# Side-chain replacements in a minibinder against a nuclear transport factor 2 family protein

The target is a nuclear transport factor 2 family protein from Bacteroidota.

Target sequence: MKYLLAASMLCFCVICHAQSTDEQAIRAVMNQQVTAWNNGDIESFMQTYLKSDSIMFIGHNGITYGWDSTLAHYKRGYPDRATMGKLTFELKELKPLCGNYYFVVGKFMLEREKGNASGHFDLLFKKVAGKWYIVSDHTS

Starting binder sequence: QDLSFMSEEELVSAIYQLRYLARRETGEDRRSLIRIRALFKRELRRQRLANGNPNADEFAGEDDEQ

The two are predicted to dock like this:
Amino acid sequence: MKYLLAASMLCFCVICHAQSTDEQAIRAVMNQQVTAWNNGDIESFMQTYLKSDSIMFIGHNGITYGWDSTLAHYKRGYPDRATMGKLTFELKELKPLCGNYYFVVGKFMLEREKGNASGHFDLLFKKVAGKWYIVSDHTS
Amino acid sequence: QDLSFMSEEELVSAIYQLRYLARRETGEDRRSLIRIRALFKRELRRQRLANGNPNADEFAGEDDEQ
């Protein structure tokens, strides 16, 4: 009788902890992006994307496929600190999906002397070897 | 899964993205993406029916196992 109650308590704690851990990891990846961007480091910013030829980025100028092309697209669009500006996020939805996938919707703002920019994004994350990476990014 | 926070435009975009990603995955990852895509299609249909949109069946009858 005593052992059945103890087992139930342990199962509850494990379940609660696992859900909080995945959301915390996703929020940490989003913070990593903001920090890298605000340091002017597009290379570090791109470490949050899965290094794969299969990732997709949908932006204002169309679709970019693959990690290397996405990096080049960011460098071309943001050639200096003034154009990069100061990035902030407002995360709207953080939703675990089935399998090793997580979905995030939010808003970004860039504060820049030459004129502020803002928009919305949706991100599909894939968990690979215990870490979360962006595999699809639609920014409008 | 509650996907009602997504707009119809976001859902349509995600449905196309998920098809691309699923075709480039295999095994359990591909099956997961197909299931996620089906959830997004179901929510889009639900929203379009609720709004009287005649395109509610746009993605109906697609074979997701291709």

All structures and binding effects described here are computed predictions, not experimental measurements.

## Round 1: I36T

Predicted affinity for the target decreases following I36T, with the starting design as reference. In the binder's second helix, Ile36 lies against target Leu97, Cys98 and Tyr101, whereas the smaller, more polar threonine reaches only Leu97. The lost hydrophobic contact probably outweighs gains elsewhere, including a hydrogen bond from binder Gln17 to target Asp122. The starting design remains the template, the best design so far, on which each round builds.

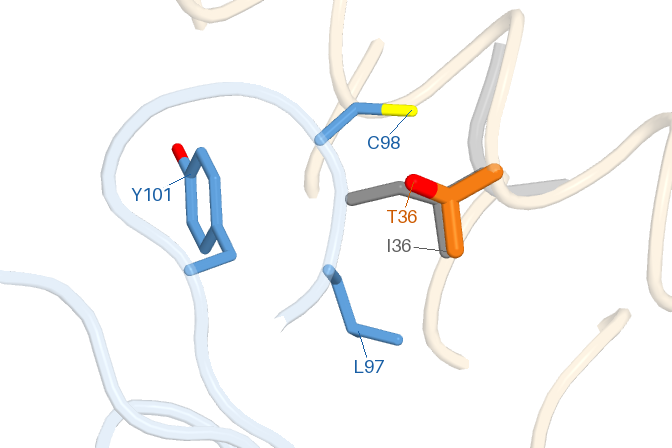
I36T beside target Leu97, Cys98 and Tyr101, with the old side chain gray, the new one orange and target residues blue. Each close-up shows one of several predicted models, with close polar atoms joined by dashes; the text goes by what most predictions agree on, which may be fewer bonds.

## Round 2: F5M/F40N

As modelled, F5M/F40N is a non-event for binding. Binder Phe5, in a loop, covers target Glu93, Lys95 and Val105; methionine retains only Lys95, adding a backbone hydrogen bond to it. Binder Asn40 gives up the phenylalanine's contact with target Phe103. The binder shifts, however, bringing its Glu10 against target Phe103 and Val105, which may compensate despite the nearby negative charge of target Glu93. The template is unchanged.

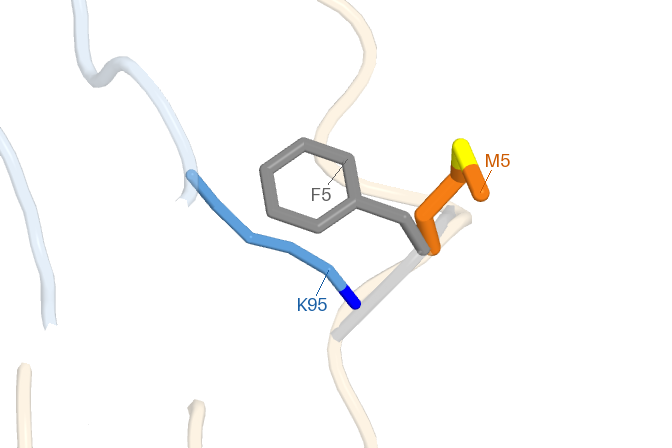
F5M near target Lys95, with the old binder laid onto the new pose.

## Round 3: S13Q/S32D

What S13Q/S32D does is boost predicted binding. In the binder's first helix, Ser13 hydrogen-bonds to target His138; the longer glutamine instead rests against both His138 and Ile58. Binder Asp32 keeps the serine's contacts with target Cys98 and Tyr101 while adding a negative charge. Either the longer reach or the charge could help, and this round cannot separate them. Both replacements enter the template.

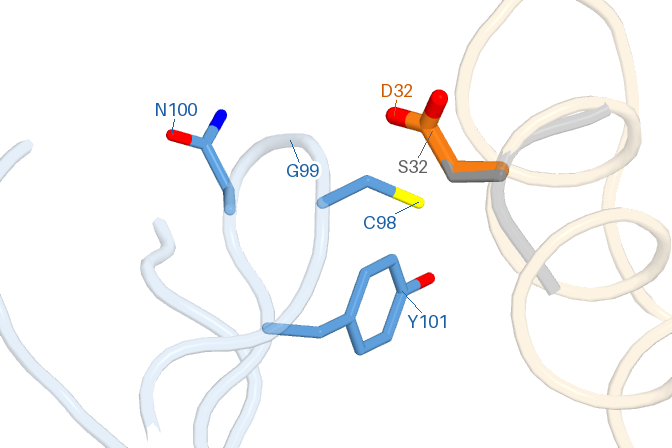
S32D with target Cys98, Gly99, Asn100 and Tyr101.

## Round 4: Q17R

With Q17R on the binder, predicted binding is up against the template. Arginine preserves the glutamine's contacts with target Met56 and Ile58 and its hydrogen bond to Ser136. It adds a salt bridge to target Asp122 and both touches and hydrogen-bonds to His138, although binder Gln13 leaves target Ile58. Arginine seems suited to this mixed surface, its hydrocarbon stem covering nonpolar residues while its charged tip reaches the acid. Q17R is carried forward.

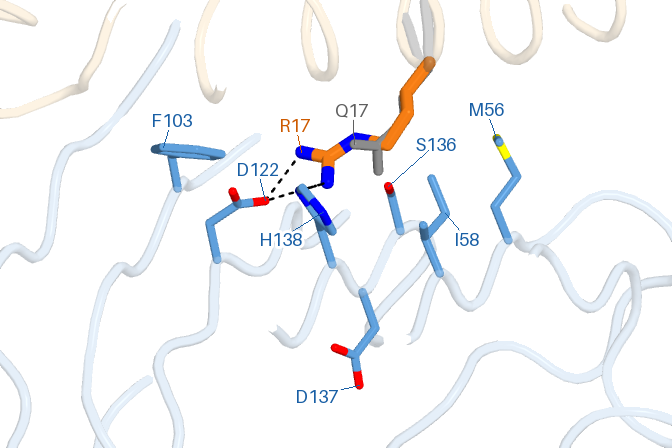
Q17R among target Met56, Ile58, Asp122, Ser136 and His138.

## Round 5: Y20F/D29N

Relative to the template, computed affinity decreases sharply following Y20F/D29N. Binder Phe20 still meets target Met56 and Tyr65, but without the tyrosine hydroxyl it loses the hydrogen bond to the backbone of target Ser54. Binder Asn29, being neutral, cannot keep the aspartate's salt bridge to target Lys126. Each small change thus removes a polar link, and either could account for the loss. Neither is kept.

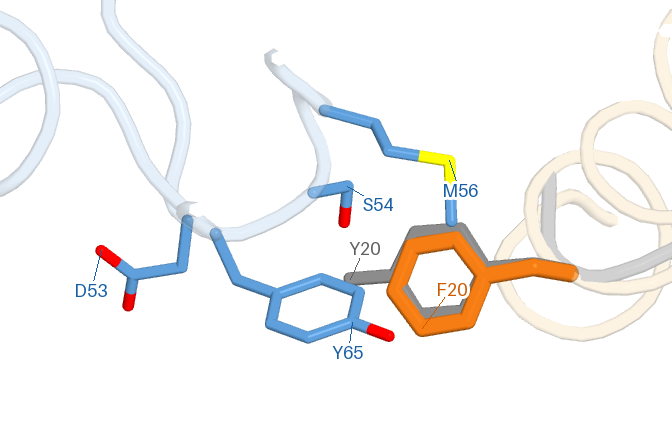
Y20F with target Asp53, Ser54, Met56 and Tyr65.

## Round 6: E25D

On the prediction, E25D is a large loss for binding. Binder Glu25, in the loop between the helices, forms a salt bridge with target Lys126, and so does aspartate, so the contacts do not explain the result. The shorter side chain may make the bridge in a less favorable geometry. The template keeps Glu25.

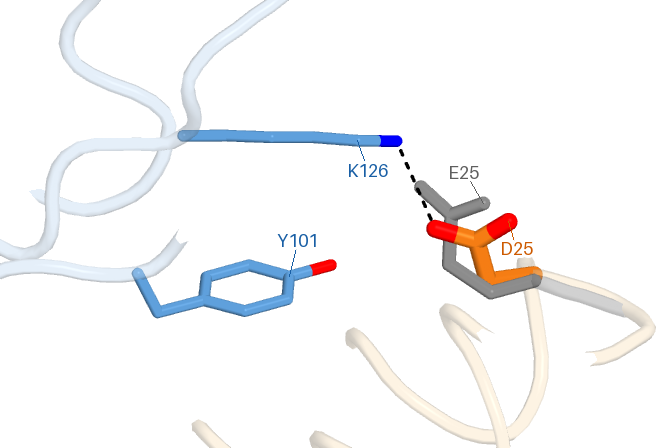
E25D beside target Tyr101 and Lys126.

## Round 7: E25F/L33I/R35L

In essence, E25F/L33I/R35L reduces modelled binding. Binder Phe25 trades the salt bridge with target Lys126 for contact with Ser54 and Val135. Binder Ile33 and Leu35 keep their predecessors' target partners, Tyr101 and Cys98 respectively. Elsewhere, binder Leu21 settles against target Val135 and Ser136, while binder Arg17 leaves target Met56. The missing charge pair is a plausible cause, though it is not isolated. The set is discarded.

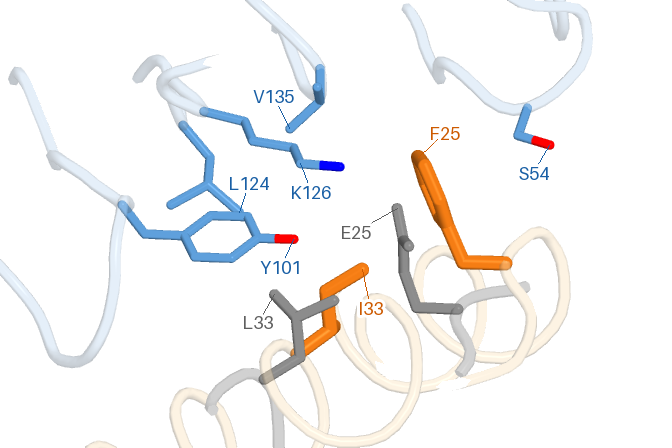
E25F and L33I with target Ser54, Tyr101, Leu124, Lys126 and Val135.

## Round 8: R17Q/D29L

With R17Q/D29L, expected binding is far below that of the template, which stays in place. The variant cannot be placed reliably on the target, so its contacts are unknown. In the template, binder Arg17 pairs with target Asp122 and binder Asp29 with target Lys126. Neutral side chains can form neither salt bridge, which probably loosens both helices at once.

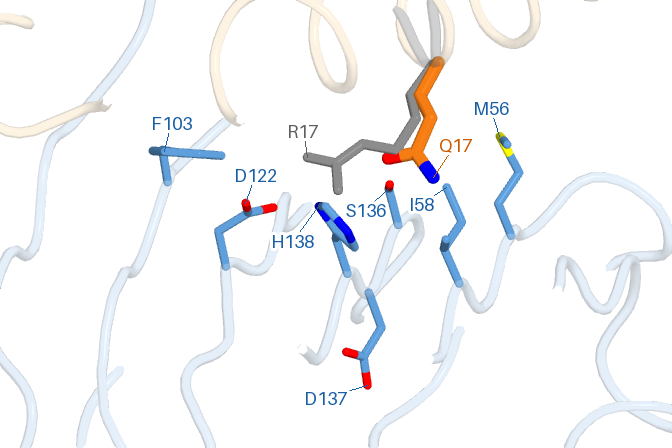
R17Q, laid onto the earlier design's pose, near target Met56, Ile58, Asp122, Ser136 and His138.

## Round 9: M6Y/Y20F

Predicted affinity falls steeply from the template's level following M6Y/Y20F. Again no trustworthy bound arrangement emerges. Binder Met6 ordinarily touches target Phe103, where a rigid tyrosine may fit poorly, and Y20F removes the hydroxyl that bonds to target Ser54. Y20F has now appeared in two large losses, which suggests that the hydroxyl matters, although another replacement accompanies it each time. The pair is dropped.

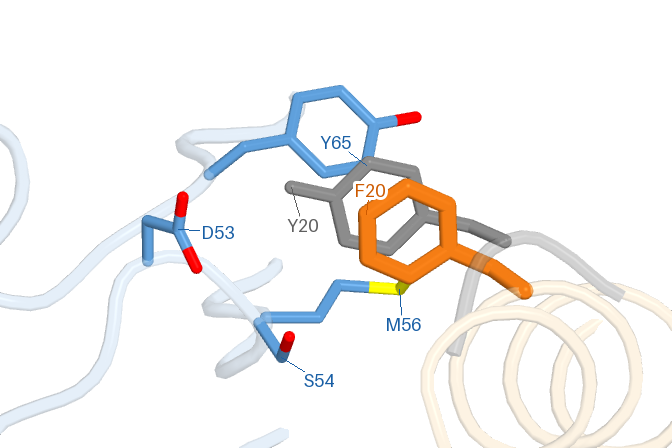
Y20F shown with target Asp53, Ser54, Met56 and Tyr65.

## Round 10: E10H/R17M/F40V

By the computed result, E10H/R17M/F40V is neutral for binding. Binder Met17 lies against target Met56, Leu124 and Ser136 but lacks the arginine's salt bridge and hydrogen bonds, and binder Val40 no longer reaches target Phe103. Meanwhile binder His10, replacing a glutamate with no stable contact, hydrogen-bonds to target Asp122 and touches His138. It may take over part of the arginine's role from another turn of the helix. The template stands.

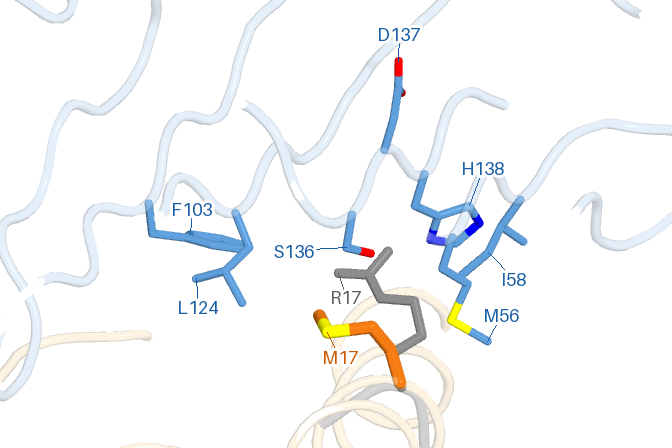
R17M among target Met56, Ile58, Leu124, Ser136 and His138.

## Round 11: E25K/L33V

What E25K/L33V does is greatly reduce predicted binding. Lysine at binder position 25 reverses the charge that paired with target Lys126, and it hydrogen-bonds to target Ser54 instead. Binder Val33, shorter than leucine, only grazes target Tyr101. The lost salt bridge and the thinner hydrophobic contact may both contribute, and neither replacement is retained.

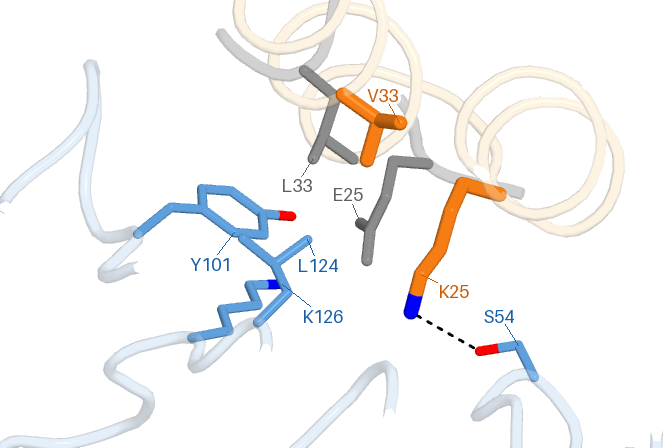
E25K and L33V with target Ser54, Tyr101, Leu124 and Lys126.

## Round 12: R24H

With R24H on the binder, modelled binding is flat against the template. Arginine and histidine both rest on target Ser54 from the end of the first helix, so this contact appears to need neither the length nor the full charge of arginine. The replacement is not adopted in this round.

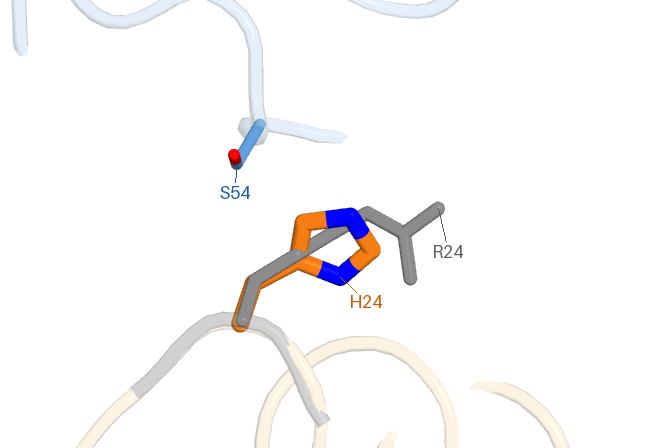
R24H beside target Ser54.

## Round 13: L21F/D32E

Following L21F/D32E, expected affinity drops far below the template's. Binder Leu21 only skims the target, whereas phenylalanine presses against target Met56, Val135 and Ser136. Binder Glu32 keeps the contact with target Tyr101, adds Cys98 and Gly99, and hydrogen-bonds to the backbone of Asn100. These added contacts do not explain a loss; crowding or the cost of burying a charge might. Both replacements are rejected.

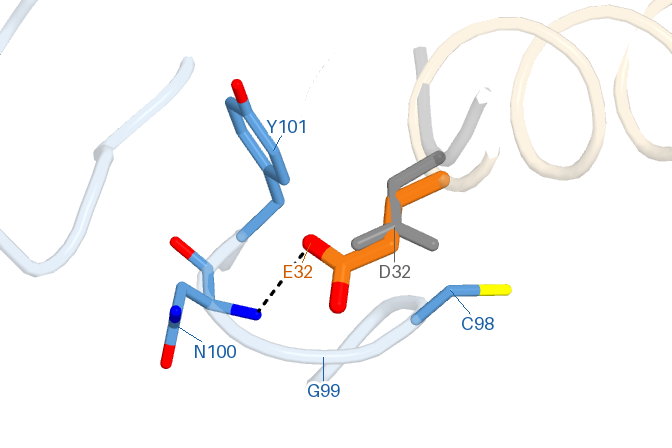
D32E with target Cys98, Gly99, Asn100 and Tyr101.

## Round 14: L33I

As predicted here, L33I alone is a large loss for binding. Both isomers contact target Tyr101, so the contacts offer no explanation. Isoleucine, like the valine of round 11, branches next to the backbone, which may suit the helix or the fit against the ring less well. The milder loss in round 7, which includes L33I, suggests that the cost depends on context. The template keeps Leu33.

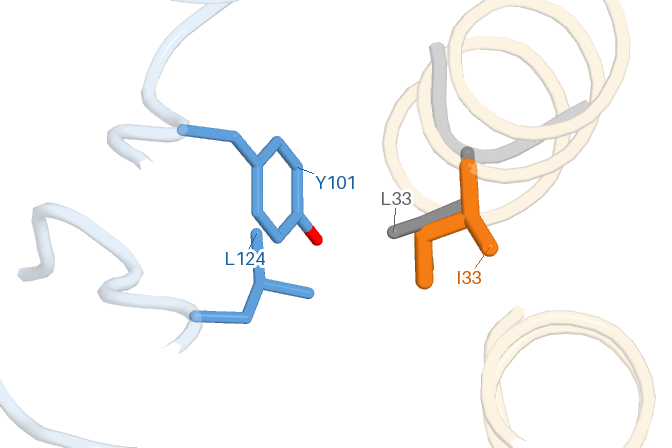
L33I beside target Tyr101 and Leu124.

## Round 15: F5Y/R17H

The effect of F5Y/R17H is to cut computed binding severely. Binder Tyr5 retains target Glu93 and Val105 but loses Lys95 and Phe103. Binder His17 still touches target Met56 and Ile58 but no longer engages Asp122, Ser136 or His138. Unlike in round 10, no new partner for target Asp122 appears, which may explain the difference, although F5Y could share the blame. The template is unchanged.

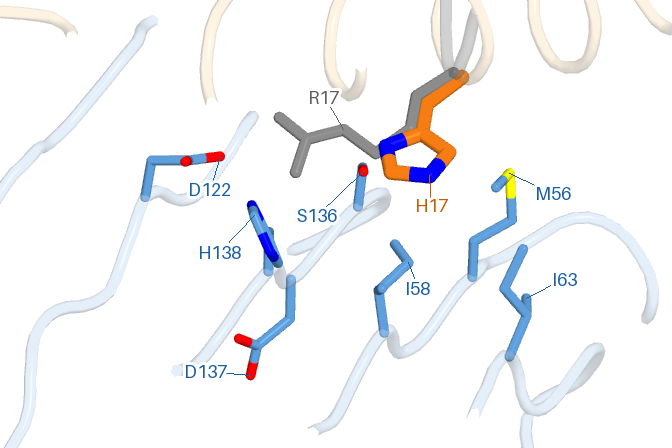
R17H among target Met56, Ile58, Asp122, Ser136 and His138.

## Round 16: A14M/R24H/G61D

With A14M/R24H/G61D, predicted binding is up on the template. Binder Ala14 has no lasting contact, but methionine reaches target Phe103. Binder His24 stays on target Ser54, and binder position 61 has no steady partner before or after. At target His138, binder Gln13 gains a hydrogen bond while binder Arg17 loses its packing. Since R24H alone is neutral, the hydrophobic contact from Met14 is the likeliest contributor, though no variant isolates it. All three replacements join the template.

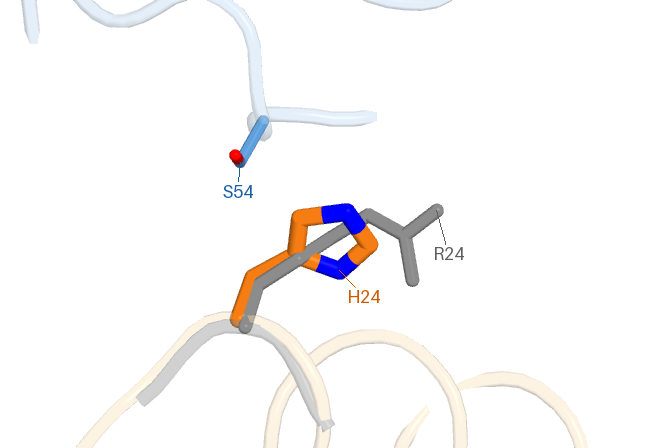
R24H next to target Ser54.

## Round 17: Q13K/L21N

Modelled affinity is maintained following Q13K/L21N, with the template as reference. Binder Lys13 touches target His138 without the glutamine's hydrogen bond, and binder Arg17 regains contact with that histidine, perhaps balancing the loss. Binder Asn21, like leucine, only brushes target Leu124, Val135 and Ser136, so there seems to be little to lose. Neither replacement is carried forward.

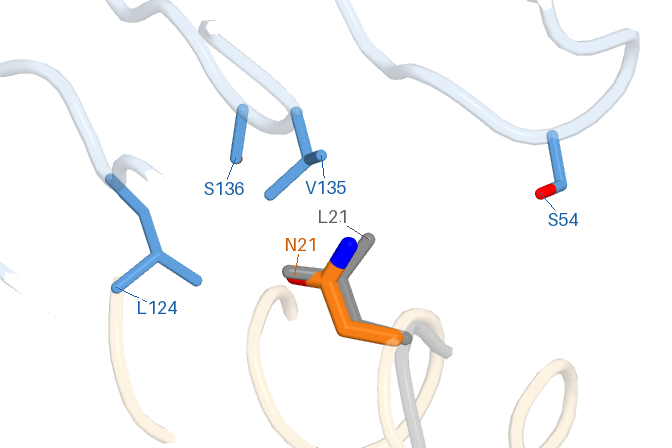
L21N with target Ser54, Leu124, Val135 and Ser136.

## The final design

The best design is the template from round 16, carrying S13Q/A14M/Q17R/R24H/S32D/G61D. It is predicted to bind far better than the starting design, and its interface is modelled with confidence.

Final binder sequence: QDLSFMSEEELVQMIYRLRYLARHETGEDRRDLIRIRALFKRELRRQRLANGNPNADEFADEDDEQ

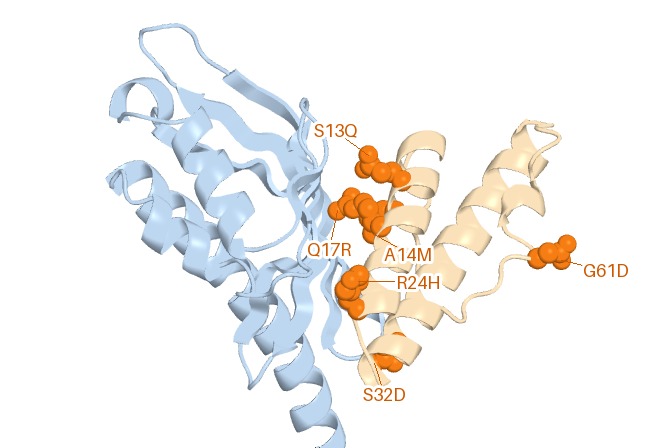
The final complex, with the target pale blue, the binder pale orange and side chains that differ from the start as orange spheres.

## What this target wants from a binder

The predictions favor well-placed polar partners along the target's strands. Binder Arg17 pairs with target Asp122 while covering Met56 and Ile58, although a histidine at binder position 10 may offer another route to that acid. Binder Glu25 and Asp29 engage target Lys126, and binder Tyr20 offers its hydroxyl to the backbone of target Ser54. Binder Gln13 and Asp32 are favored as a pair.

They also favor hydrophobic cover, with binder Leu33 and Ile36 on target Tyr101, and binder Phe5, Met6, Met14 and Phe40 around target Phe103. Binder position 24 accepts histidine or arginine, and position 40 tolerates smaller residues in the combinations tried.

The clearest things to avoid are a shorter acid at binder position 25, isoleucine at 33 and threonine at 36. Combined replacements also argue against removing the negative charges at 25 and 29, deleting the hydroxyl at 20, or enlarging 21 and 32 together. On this surface, neither a conservative replacement nor a gain in contacts guarantees that predicted binding will hold.